The target is a DUF2325 domain-containing protein from Bacillaceae, possibly a single domain of it. The site spans helices and loops that mix aromatic, aliphatic and charged side chains, and the binder is a 117-residue nanobody.

Target sequence: MKTVLIVGGRRNKSFEKKGHEKQFRIMHHPAHVKQKKSKKYFESMIKQSDCIILYTDACSHQNMWDIRELSKSHQKPIVYPKGTGTSQALQLAREALEKKQIC

Starting binder: QVQLVESGGGLVQPGGSLRLSCAASRSIENLYFVGWYRQAPGKERESVASHVSGHPPKYADSVKGRFTISRDNAKNTVYLQMNSLKPEDTAVYYCTTDGLFSVRESWGQGTQVTVSS

Structure prediction before any mutation:
């Protein structure tokens, strides 16, 4: 079972429901972390996840860059949903995980 | 995988201006995240500016009001306009981009900006 970390936005029962339908475990973080400590707080969750969904509007400049850097340094796919729809976001996560396995 | 080539750096006096360019190997219309970071010798990398499609640009506090990120889709190029340059802005500048999906970064050699009397 793959774990998907949602960063930003509000915790959403639809993510958990539709994540279960796709055989995902869902983790969520609201992305409000003090700048000096942001890498420390995010790294543990990113390491526990298989894919990151990032809602950039919900992030400060520094938190967005830190999450992006950590995801890439740990070779975790990061995806950027166009809208707020949970099905679209989870479909992007599934596609990112499939493409990583092929590569 | 997008290939990126940075250019436009140089030596400039304090208070001067430079425009950095980042030529992308693929159309930037489909890239959701574009950004610039910099690294000075002996220092950690510093995020400078970013633009996510459909949203306002974001900037580090140290460059707000002086730097402007932009895109030109016709030229397939990302820009960083740097005004009121200070010695603290001296660094190698790199651009970076992500599509809807990204795992790895690739970047070029960067472009050197030196602000000195």
């Amino acid at each position: 079972m793959k774990t998907v970390l949602i960063v930003g936005g509000r915790r959403n029962k639809s993510f958990e429901k539709k994540g279960h339908e796709k055989q995902f475990r869902i983790m969520h973080h609201p992305a409000h972390v003090k700048q000096k400590k942001s890498k420390k707080y995010f790294e543990s969750m990113i390491k526990q996840s298989d894919c990151i969904i990032l809602y950039t509007d919900a992030c400060s400049h520094q938190n967005m860059w830190d999450i992006r850097e950590l995801s890439k340094s740990h070779q975790k796919p990061i995806v950027y949903p166009k809208g707020t729809g949970t099905s679209q976001a989870l479909q992007l996560a599934r596609e990112a995980l499939e493409k990583k396995q092929i590569c | 995988q997008v290939q990126l080539v940075e250019s436009g750096g140089g030596l400039v006096q304090p208070g001067g201006s430079l425009r950095l360019s980042c030529a992308a190997s693929r159309s930037i219309e489909n890239l959701y995240f574009v950004g610039w970071y910099r690294q000075a010798p002996g220092k950690e990398r510093e995020s400078v500016a970013s633009h996510v499609s459909g949203h306002p640009p974001k900037y580090a506090d140290s460059v707000k009001g002086r730097f402007t990120i932009s895109r030109d889709n016709a030229k397939n190029t990302v820009y960083l306009q740097m005004n009121s340059l200070k010695p603290e802005d001296t660094a190698v500048y790199y651009c970076t981009t992500d599509g809807l999906f990204s795992v790895r970064e690739s970047w070029g050699q960067g472009t050197q900006v030196t602000v000195s009397s």

Numbering runs sequentially along each chain, without an antibody scheme. All structures and binding changes here are computed, not measured in a lab. Every edit is to the binder, and each trial is made from, and compared with, the best design so far.

## Trial 1: Gly99

Does Gly99 to Ser, in CDR3, improve, impair or maintain binding?

Prediction: It likely maintains it. Glycine only grazes target Tyr80, and serine finds no lasting partner. Some hydrogen bonds rearrange elsewhere, and the starting design stays.

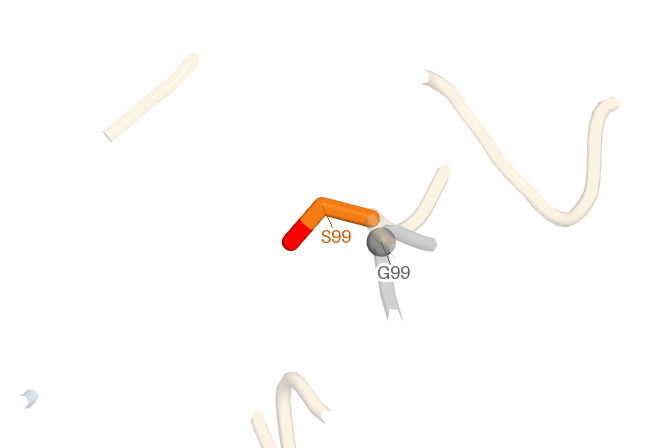
Gly99 to Ser, with the old binder overlaid on the new pose (old side chain gray, new orange); target residues, blue in close-ups, are too distant to appear. Only one of the repeated predictions is pictured each time, with dashes for its possible hydrogen bonds; some don't hold up in repeat predictions, and the text doesn't count them.

## Trial 2: Lys58, Glu105

True or false: Lys58 to Ile with Glu105 to Asp weakens binding?

Prediction: True, greatly. In CDR2, Lys58 hydrogen-bonds to the backbone of target Thr56 and Cys59, while Glu105 in CDR3 forms a salt bridge with target Arg68. The variant cannot be placed reliably, so its contacts offer no explanation. Neither edit is kept.

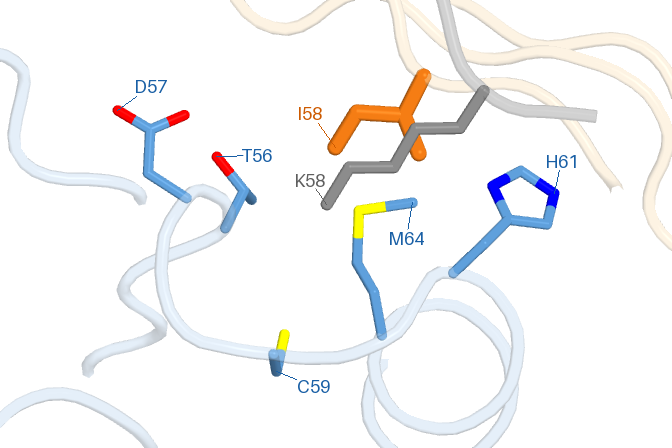
Lys58 to Ile beside target Thr56, Cys59 and His61.

## Trial 3: Val52, Lys58

What would you anticipate from Val52 to Ile with Lys58 to Ile, both in CDR2?

Prediction: An improvement, and both carry forward. The binder shifts, and position 52 moves from target Thr56 to Tyr80. Ile58 trades lysine's hydrogen bonds for packing against target His61, Met64 and Trp65. Covering this largely hydrophobic patch plausibly helps, though neither edit can be credited alone.

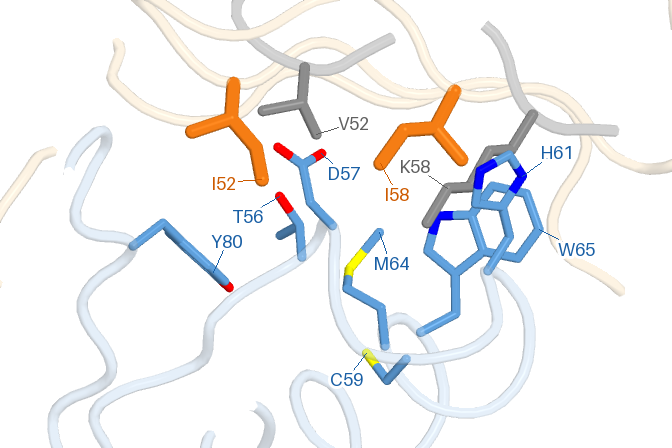
Val52 to Ile and Lys58 to Ile, with target Thr56, His61, Met64, Trp65 and Tyr80.

## Trial 4: Phe33, Ile58, Leu100

How would you rate Phe33 to Tyr, Ile58 to Thr and Leu100 to Tyr: helps, hurts or neutral?

Prediction: Hurts badly, and the set is dropped. The pose shifts, though position 33 still meets target Arg68 and position 100 remains unengaged. Thr58 hydrogen-bonds to target His61 but gives up Met64 and Trp65, so lost hydrophobic packing may contribute.

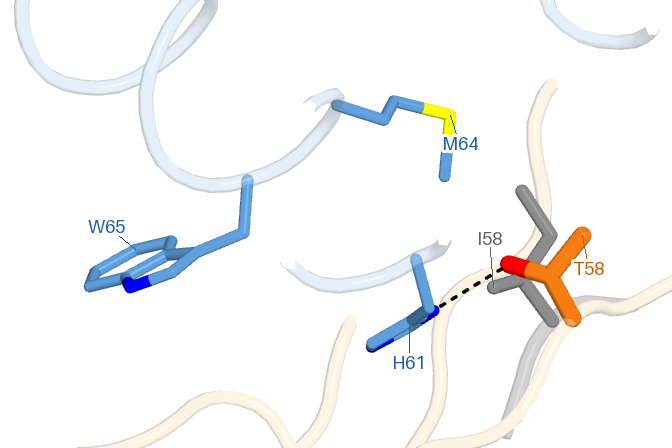
Ile58 to Thr beside target His61, Met64 and Trp65.

## Trial 5: Tyr32, His55

Does Tyr32 to Asp with His55 to Ile improve, impair or maintain binding?

Prediction: It likely impairs it severely. The original rings, in CDR1 and CDR2, both lie against target Tyr80 and hydrogen-bond to its backbone. Their replacements merely brush it, probably loosening the hold on this loop. Neither is kept.

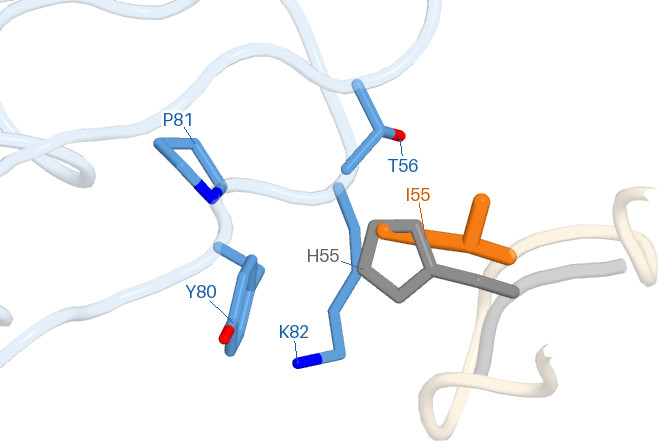
His55 to Ile near target Thr56, Tyr80, Pro81 and Lys82.

## Trial 6: Ser50, Phe101

True or false: Ser50 to Leu with Phe101 to Met weakens binding?

Prediction: True, by a wide margin, so both are dropped. In CDR2, Leu50 replaces a hydrogen bond to target Trp65 with packing. In CDR3, Met101 keeps target Glu95 and Ala96 but loses Lys99 and the backbone pairing with Gln101. The binder also shifts, taking its Ile52 and His55 off target Tyr80.

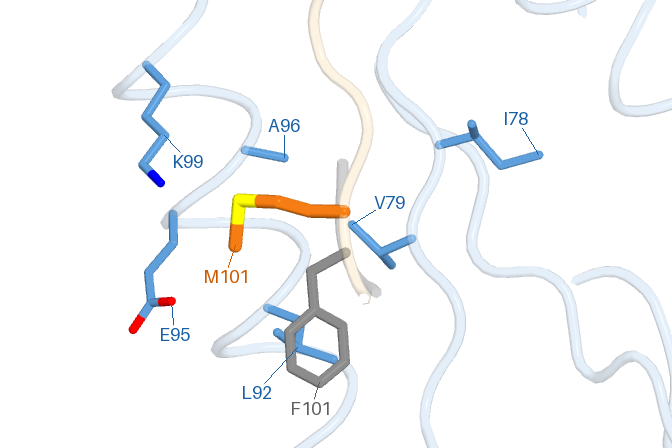
Phe101 to Met, with the old binder overlaid on the new pose, near target Val79, Glu95, Ala96 and Lys99.

## Trial 7: Ile58, Tyr59, Val103

What would you expect from Ile58 to Leu, Tyr59 to Ser and Val103 to Thr?

Prediction: Essentially no change, and none is adopted. Leu58 packs against target Thr56 and Met64, Ser59 loses a backbone hydrogen bond to target His61, and Thr103 holds only target Gln75 and Pro77. Leucine's hydrophobicity and threonine's valine-like shape may soften the losses.

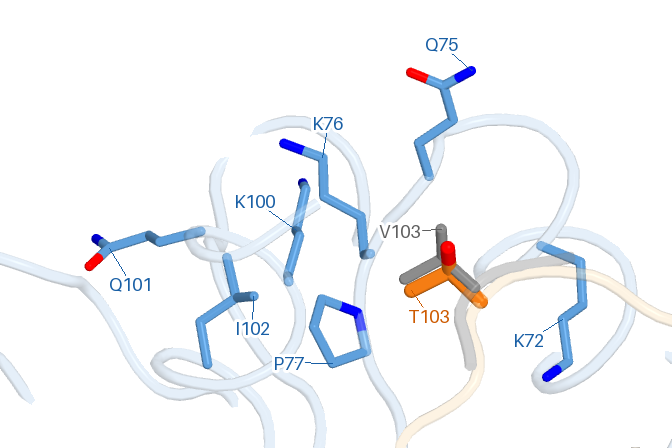
Val103 to Thr near target Gln75, Pro77, Lys100 and Ile102.

## Trial 8: Tyr32, Ser102, Val103

Is the set Tyr32 to Asn, Ser102 to His and Val103 to Gln helpful, harmful or neutral?

Prediction: Very harmful, and it is discarded. In a shifted pose, Asn32 scarcely reaches target Tyr80, and His102 loses the backbone hydrogen bond to target Lys72. Gln103 leaves valine's niche among target Gln75, Pro77, Lys100 and Ile102. Any of these losses could matter.

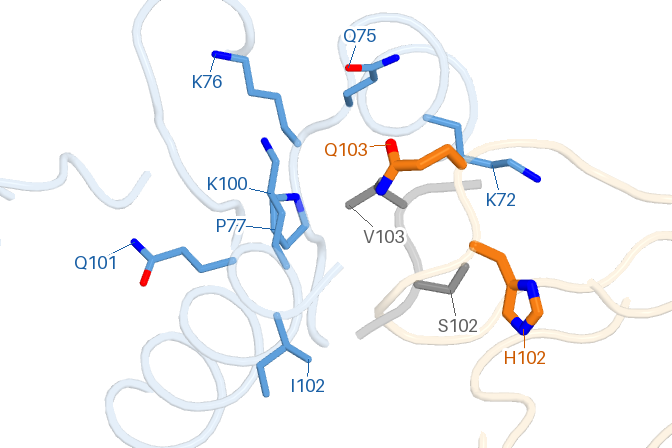
Ser102 to His and Val103 to Gln near target Lys72, Gln75 and Pro77.

## Trial 9: Leu100

Does Leu100 to Ser improve, impair or maintain binding?

Prediction: It likely impairs it, so leucine stays. Neither side chain at this CDR3 position touches the target consistently, and the contacts do not explain the decline.

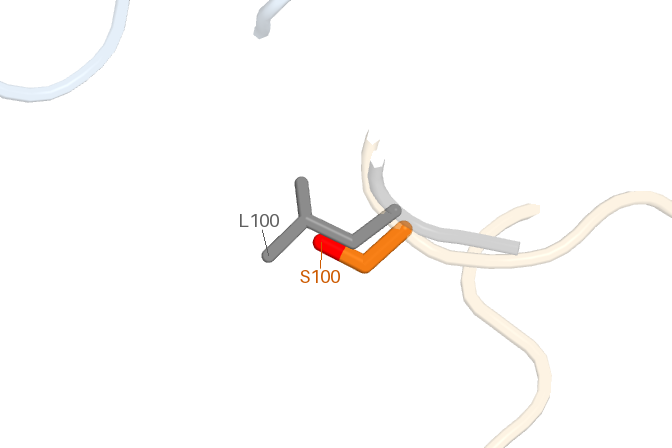
Leu100 to Ser, with no target residue near enough to draw.

## Trial 10: Asp98

True or false: the Asp98 to Trp variant binds less tightly than the best design so far?

Prediction: True, far less tightly. Asp98 in CDR3 forms salt bridges with target Arg68 and Lys72, whereas the variant has no dependable pose. A bulky, neutral ring probably suits this positive patch poorly. Aspartate stays.

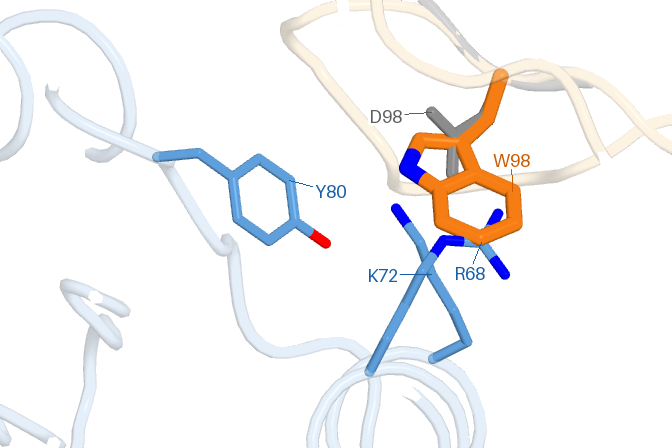
Asp98 to Trp, overlaid on the earlier design's pose, with target Arg68, Lys72 and Tyr80.

## Trial 11: Ser50, Arg104

If you tried Ser50 to Val with Arg104 to Leu, what would you anticipate?

Prediction: A decline, so neither is kept. Val50 packs against target Met64 and Trp65, and Leu104 settles against target Ile102 and Cys103, which arginine only skims. Yet target Trp65 loses its hydrogen bond with binder position 50 and its contact with binder Ile58 and Ala60, perhaps outweighing the gains.

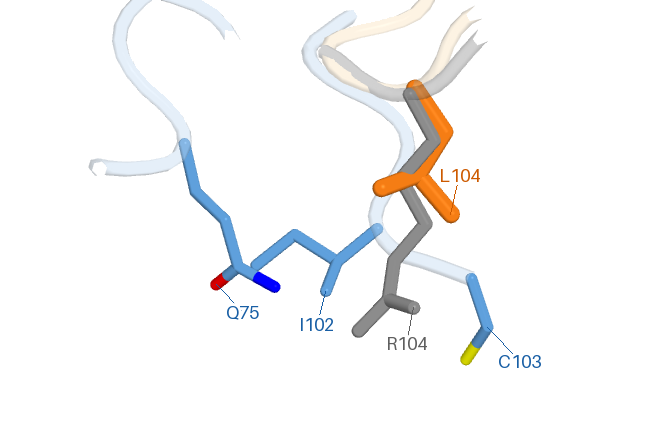
Arg104 to Leu beside target Gln75, Ile102 and Cys103.

## Trial 12: Gly99

How would you rate Gly99 to Leu: helps, hurts or neutral?

Prediction: Helps, and it carries forward. Neither residue makes a stable target contact, but binder Asp98, Phe101 and Val103 gain packing with target Lys72, Val79 and Lys76, respectively. Leucine may favor a useful CDR3 shape. Simply replacing glycine may not suffice, since serine is neutral in the starting design.

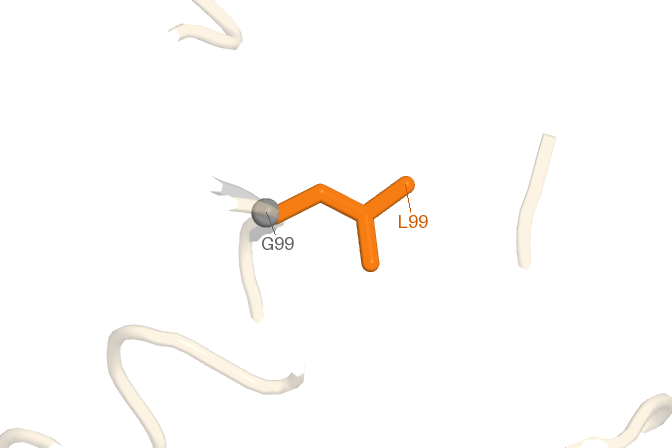
Gly99 to Leu, with no target residue near enough to draw.

## Trial 13: Tyr32

Does Tyr32 to Asp alone improve, impair or maintain binding?

Prediction: It likely impairs it severely, so tyrosine stays. Asp32 still touches target Tyr80 but loses the hydrogen bond to its backbone and the packing against target Val79. The short, charged side chain apparently cannot replace tyrosine's reach, ring and hydroxyl.

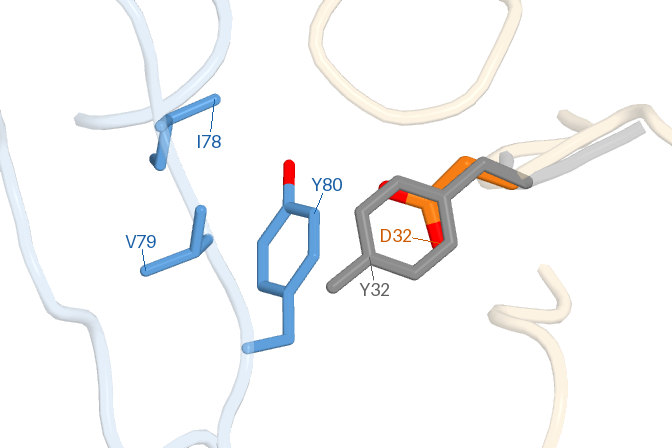
Tyr32 to Asp beside target Ile78, Val79 and Tyr80.

## Trial 14: Ser50, His55, Val103

True or false: Ser50 to Phe, His55 to Met and Val103 to Glu together weaken binding?

Prediction: True, greatly, and all are dropped. Phe50 and Met55 pack against the target but lose the hydrogen bonds to its Trp65 and Tyr80, respectively. Of valine's partners, Glu103 retains only target Lys100. The added hydrophobic bulk seems not to compensate.

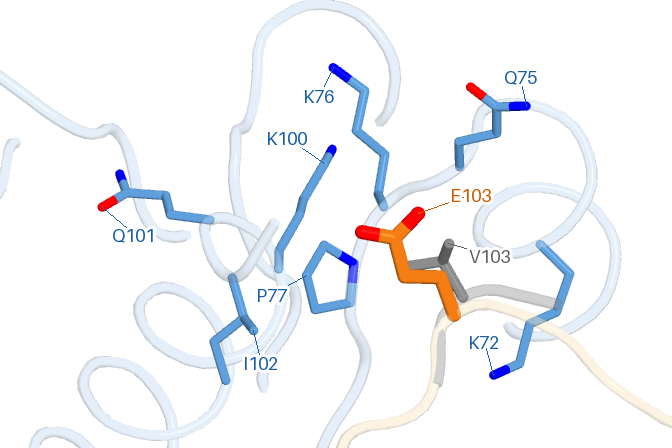
Val103 to Glu near target Gln75, Pro77, Lys100 and Ile102.

## Trial 15: Tyr32, Ile58, Tyr59

What would you expect from Tyr32 to Ala, Ile58 to Phe and Tyr59 to Thr?

Prediction: A steep decline, so none is kept. Ala32 loses target Val79 and Tyr80, Phe58 trades target Trp65 for Thr56, and Thr59 loses the backbone hydrogen bond to target His61. Trial 13 makes the loss of Tyr32 a plausible contributor.

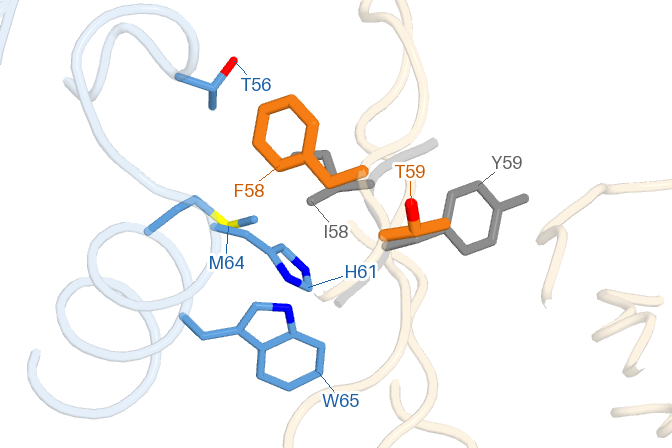
Ile58 to Phe and Tyr59 to Thr near target Thr56, His61, Met64 and Trp65.

## Trial 16: Ile52, Arg104

Is Ile52 to Tyr with Arg104 to Met helpful, harmful or neutral?

Prediction: Very harmful, and both are discarded. Ile52 rests against target Tyr80, and Arg104 against target Cys103. Tyrosine might crowd the interface, but the variant's placement is too uncertain to tell.

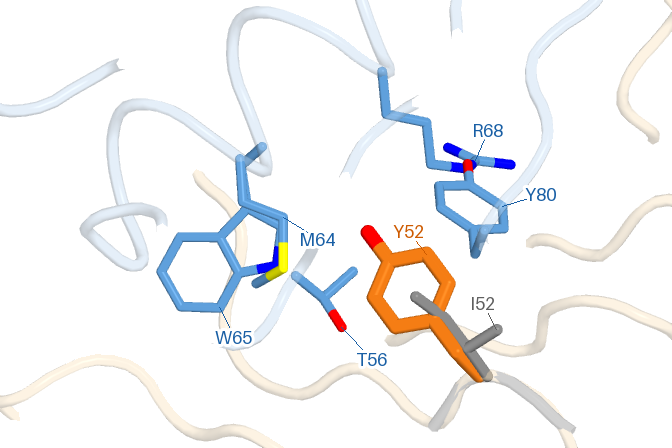
Ile52 to Tyr with target Thr56, Met64, Trp65, Arg68 and Tyr80.

## Trial 17: Ile58, Ser102, Val103

Do Ile58 to Gln, Ser102 to Glu and Val103 to Tyr improve, impair or maintain binding?

Prediction: They likely impair it, and are dropped. Glu102 preserves the backbone hydrogen bond to target Lys72. Gln58 bonds to target Thr56 but leaves Met64 and Trp65, while Tyr103 keeps only target Gln75 and Lys100. Both patches may prefer compact aliphatic partners.

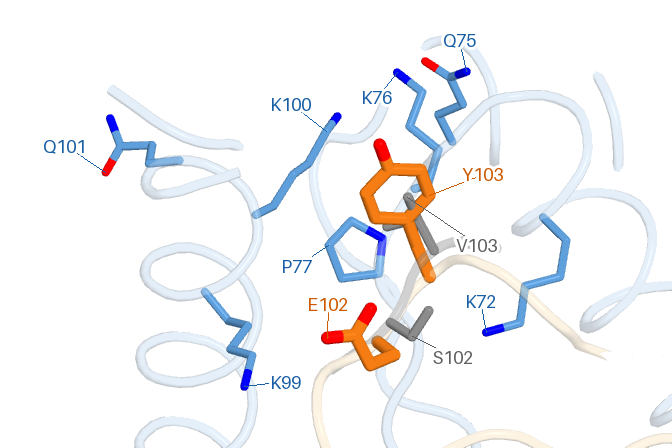
Ser102 to Glu and Val103 to Tyr near target Lys72, Gln75 and Lys100.

## Trial 18: Asn30

True or false: Asn30 to Arg, in CDR1, weakens binding?

Prediction: False; binding is roughly equal. Neither residue engages the target steadily, so the added charge seems to find no partner. Asparagine stays.

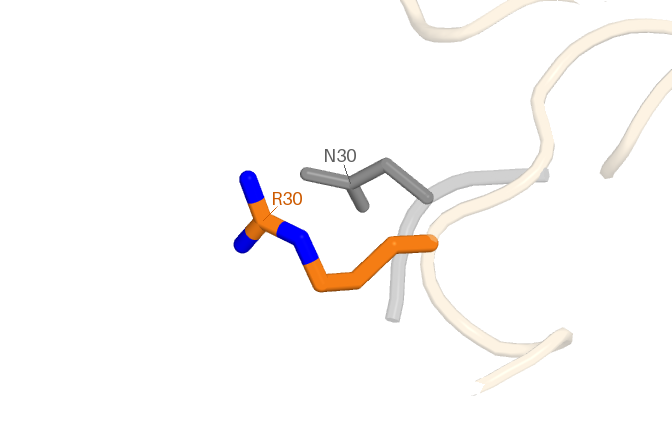
Asn30 to Arg, with no target residue near enough to draw.

## Trial 19: Ile28, Thr97, Glu105

What would you anticipate from Ile28 to Val, Thr97 to Ser and Glu105 to Asp?

Prediction: An improvement, and all three are kept. Position 28 remains unengaged, Ser97 now grazes target Arg68, and Asp105 preserves the salt bridge to that arginine and the packing against target Lys72. Binder Tyr37 switches its hydrogen bond from target Arg68 to Glu69. The smaller side chains may ease the fit, but no single edit is isolated.

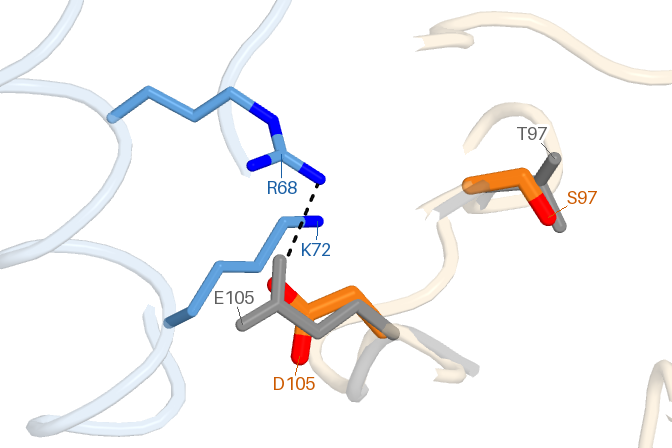
Thr97 to Ser and Glu105 to Asp beside target Arg68 and Lys72.

## What the predictions favor

The best design overall comes from trial 19 and is predicted to bind far better than the start, with a confidently modelled interface. It carries Ile28 to Val, Val52 to Ile, Lys58 to Ile, Thr97 to Ser, Gly99 to Leu and Glu105 to Asp. Both edits from trial 2 are among them, suggesting that their effects depend on the surrounding sequence.

Final binder: QVQLVESGGGLVQPGGSLRLSCAASRSVENLYFVGWYRQAPGKERESVASHISGHPPIYADSVKGRFTISRDNAKNTVYLQMNSLKPEDTAVYYCTSDLLFSVRDSWGQGTQVTVSS

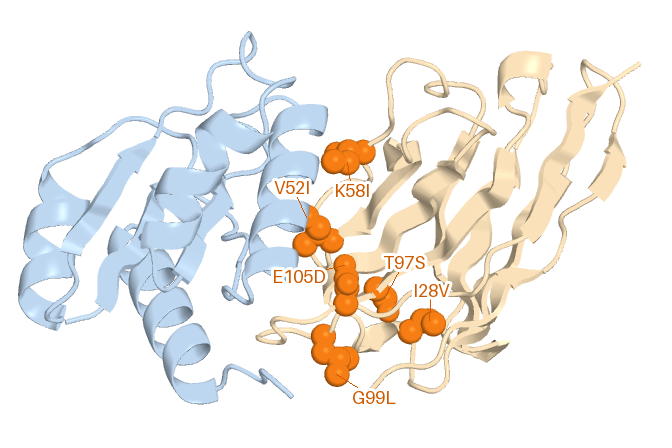
The final complex, target pale blue and binder pale orange, with side chains that differ from the start as orange spheres.

Single edits give the clearest guidance. The predictions favor an acidic Asp98 facing target Arg68 and Lys72, an aromatic, hydrogen-bonding Tyr32 at target Tyr80, and leucines at binder positions 99 and 100, which probably act indirectly.

Combined edits give more tentative guidance. Around target His61, Met64 and Trp65, the predictions favor aliphatic Ile or Leu at binder position 58 and a small, polar Ser50. Binder Ile52 and His55 suit target Tyr80, and an acid at binder position 105 suits target Arg68. Aromatic Phe101 and compact Val103 let CDR3 pack near the target's C-terminus and pair with the backbone of its Gln101.

The predictions argue against trading Asp98's charge for bulk, shortening Tyr32 or swapping Leu100 for serine and, less certainly, against hydrophobic replacements for Ser50 or His55 and large side chains at position 103.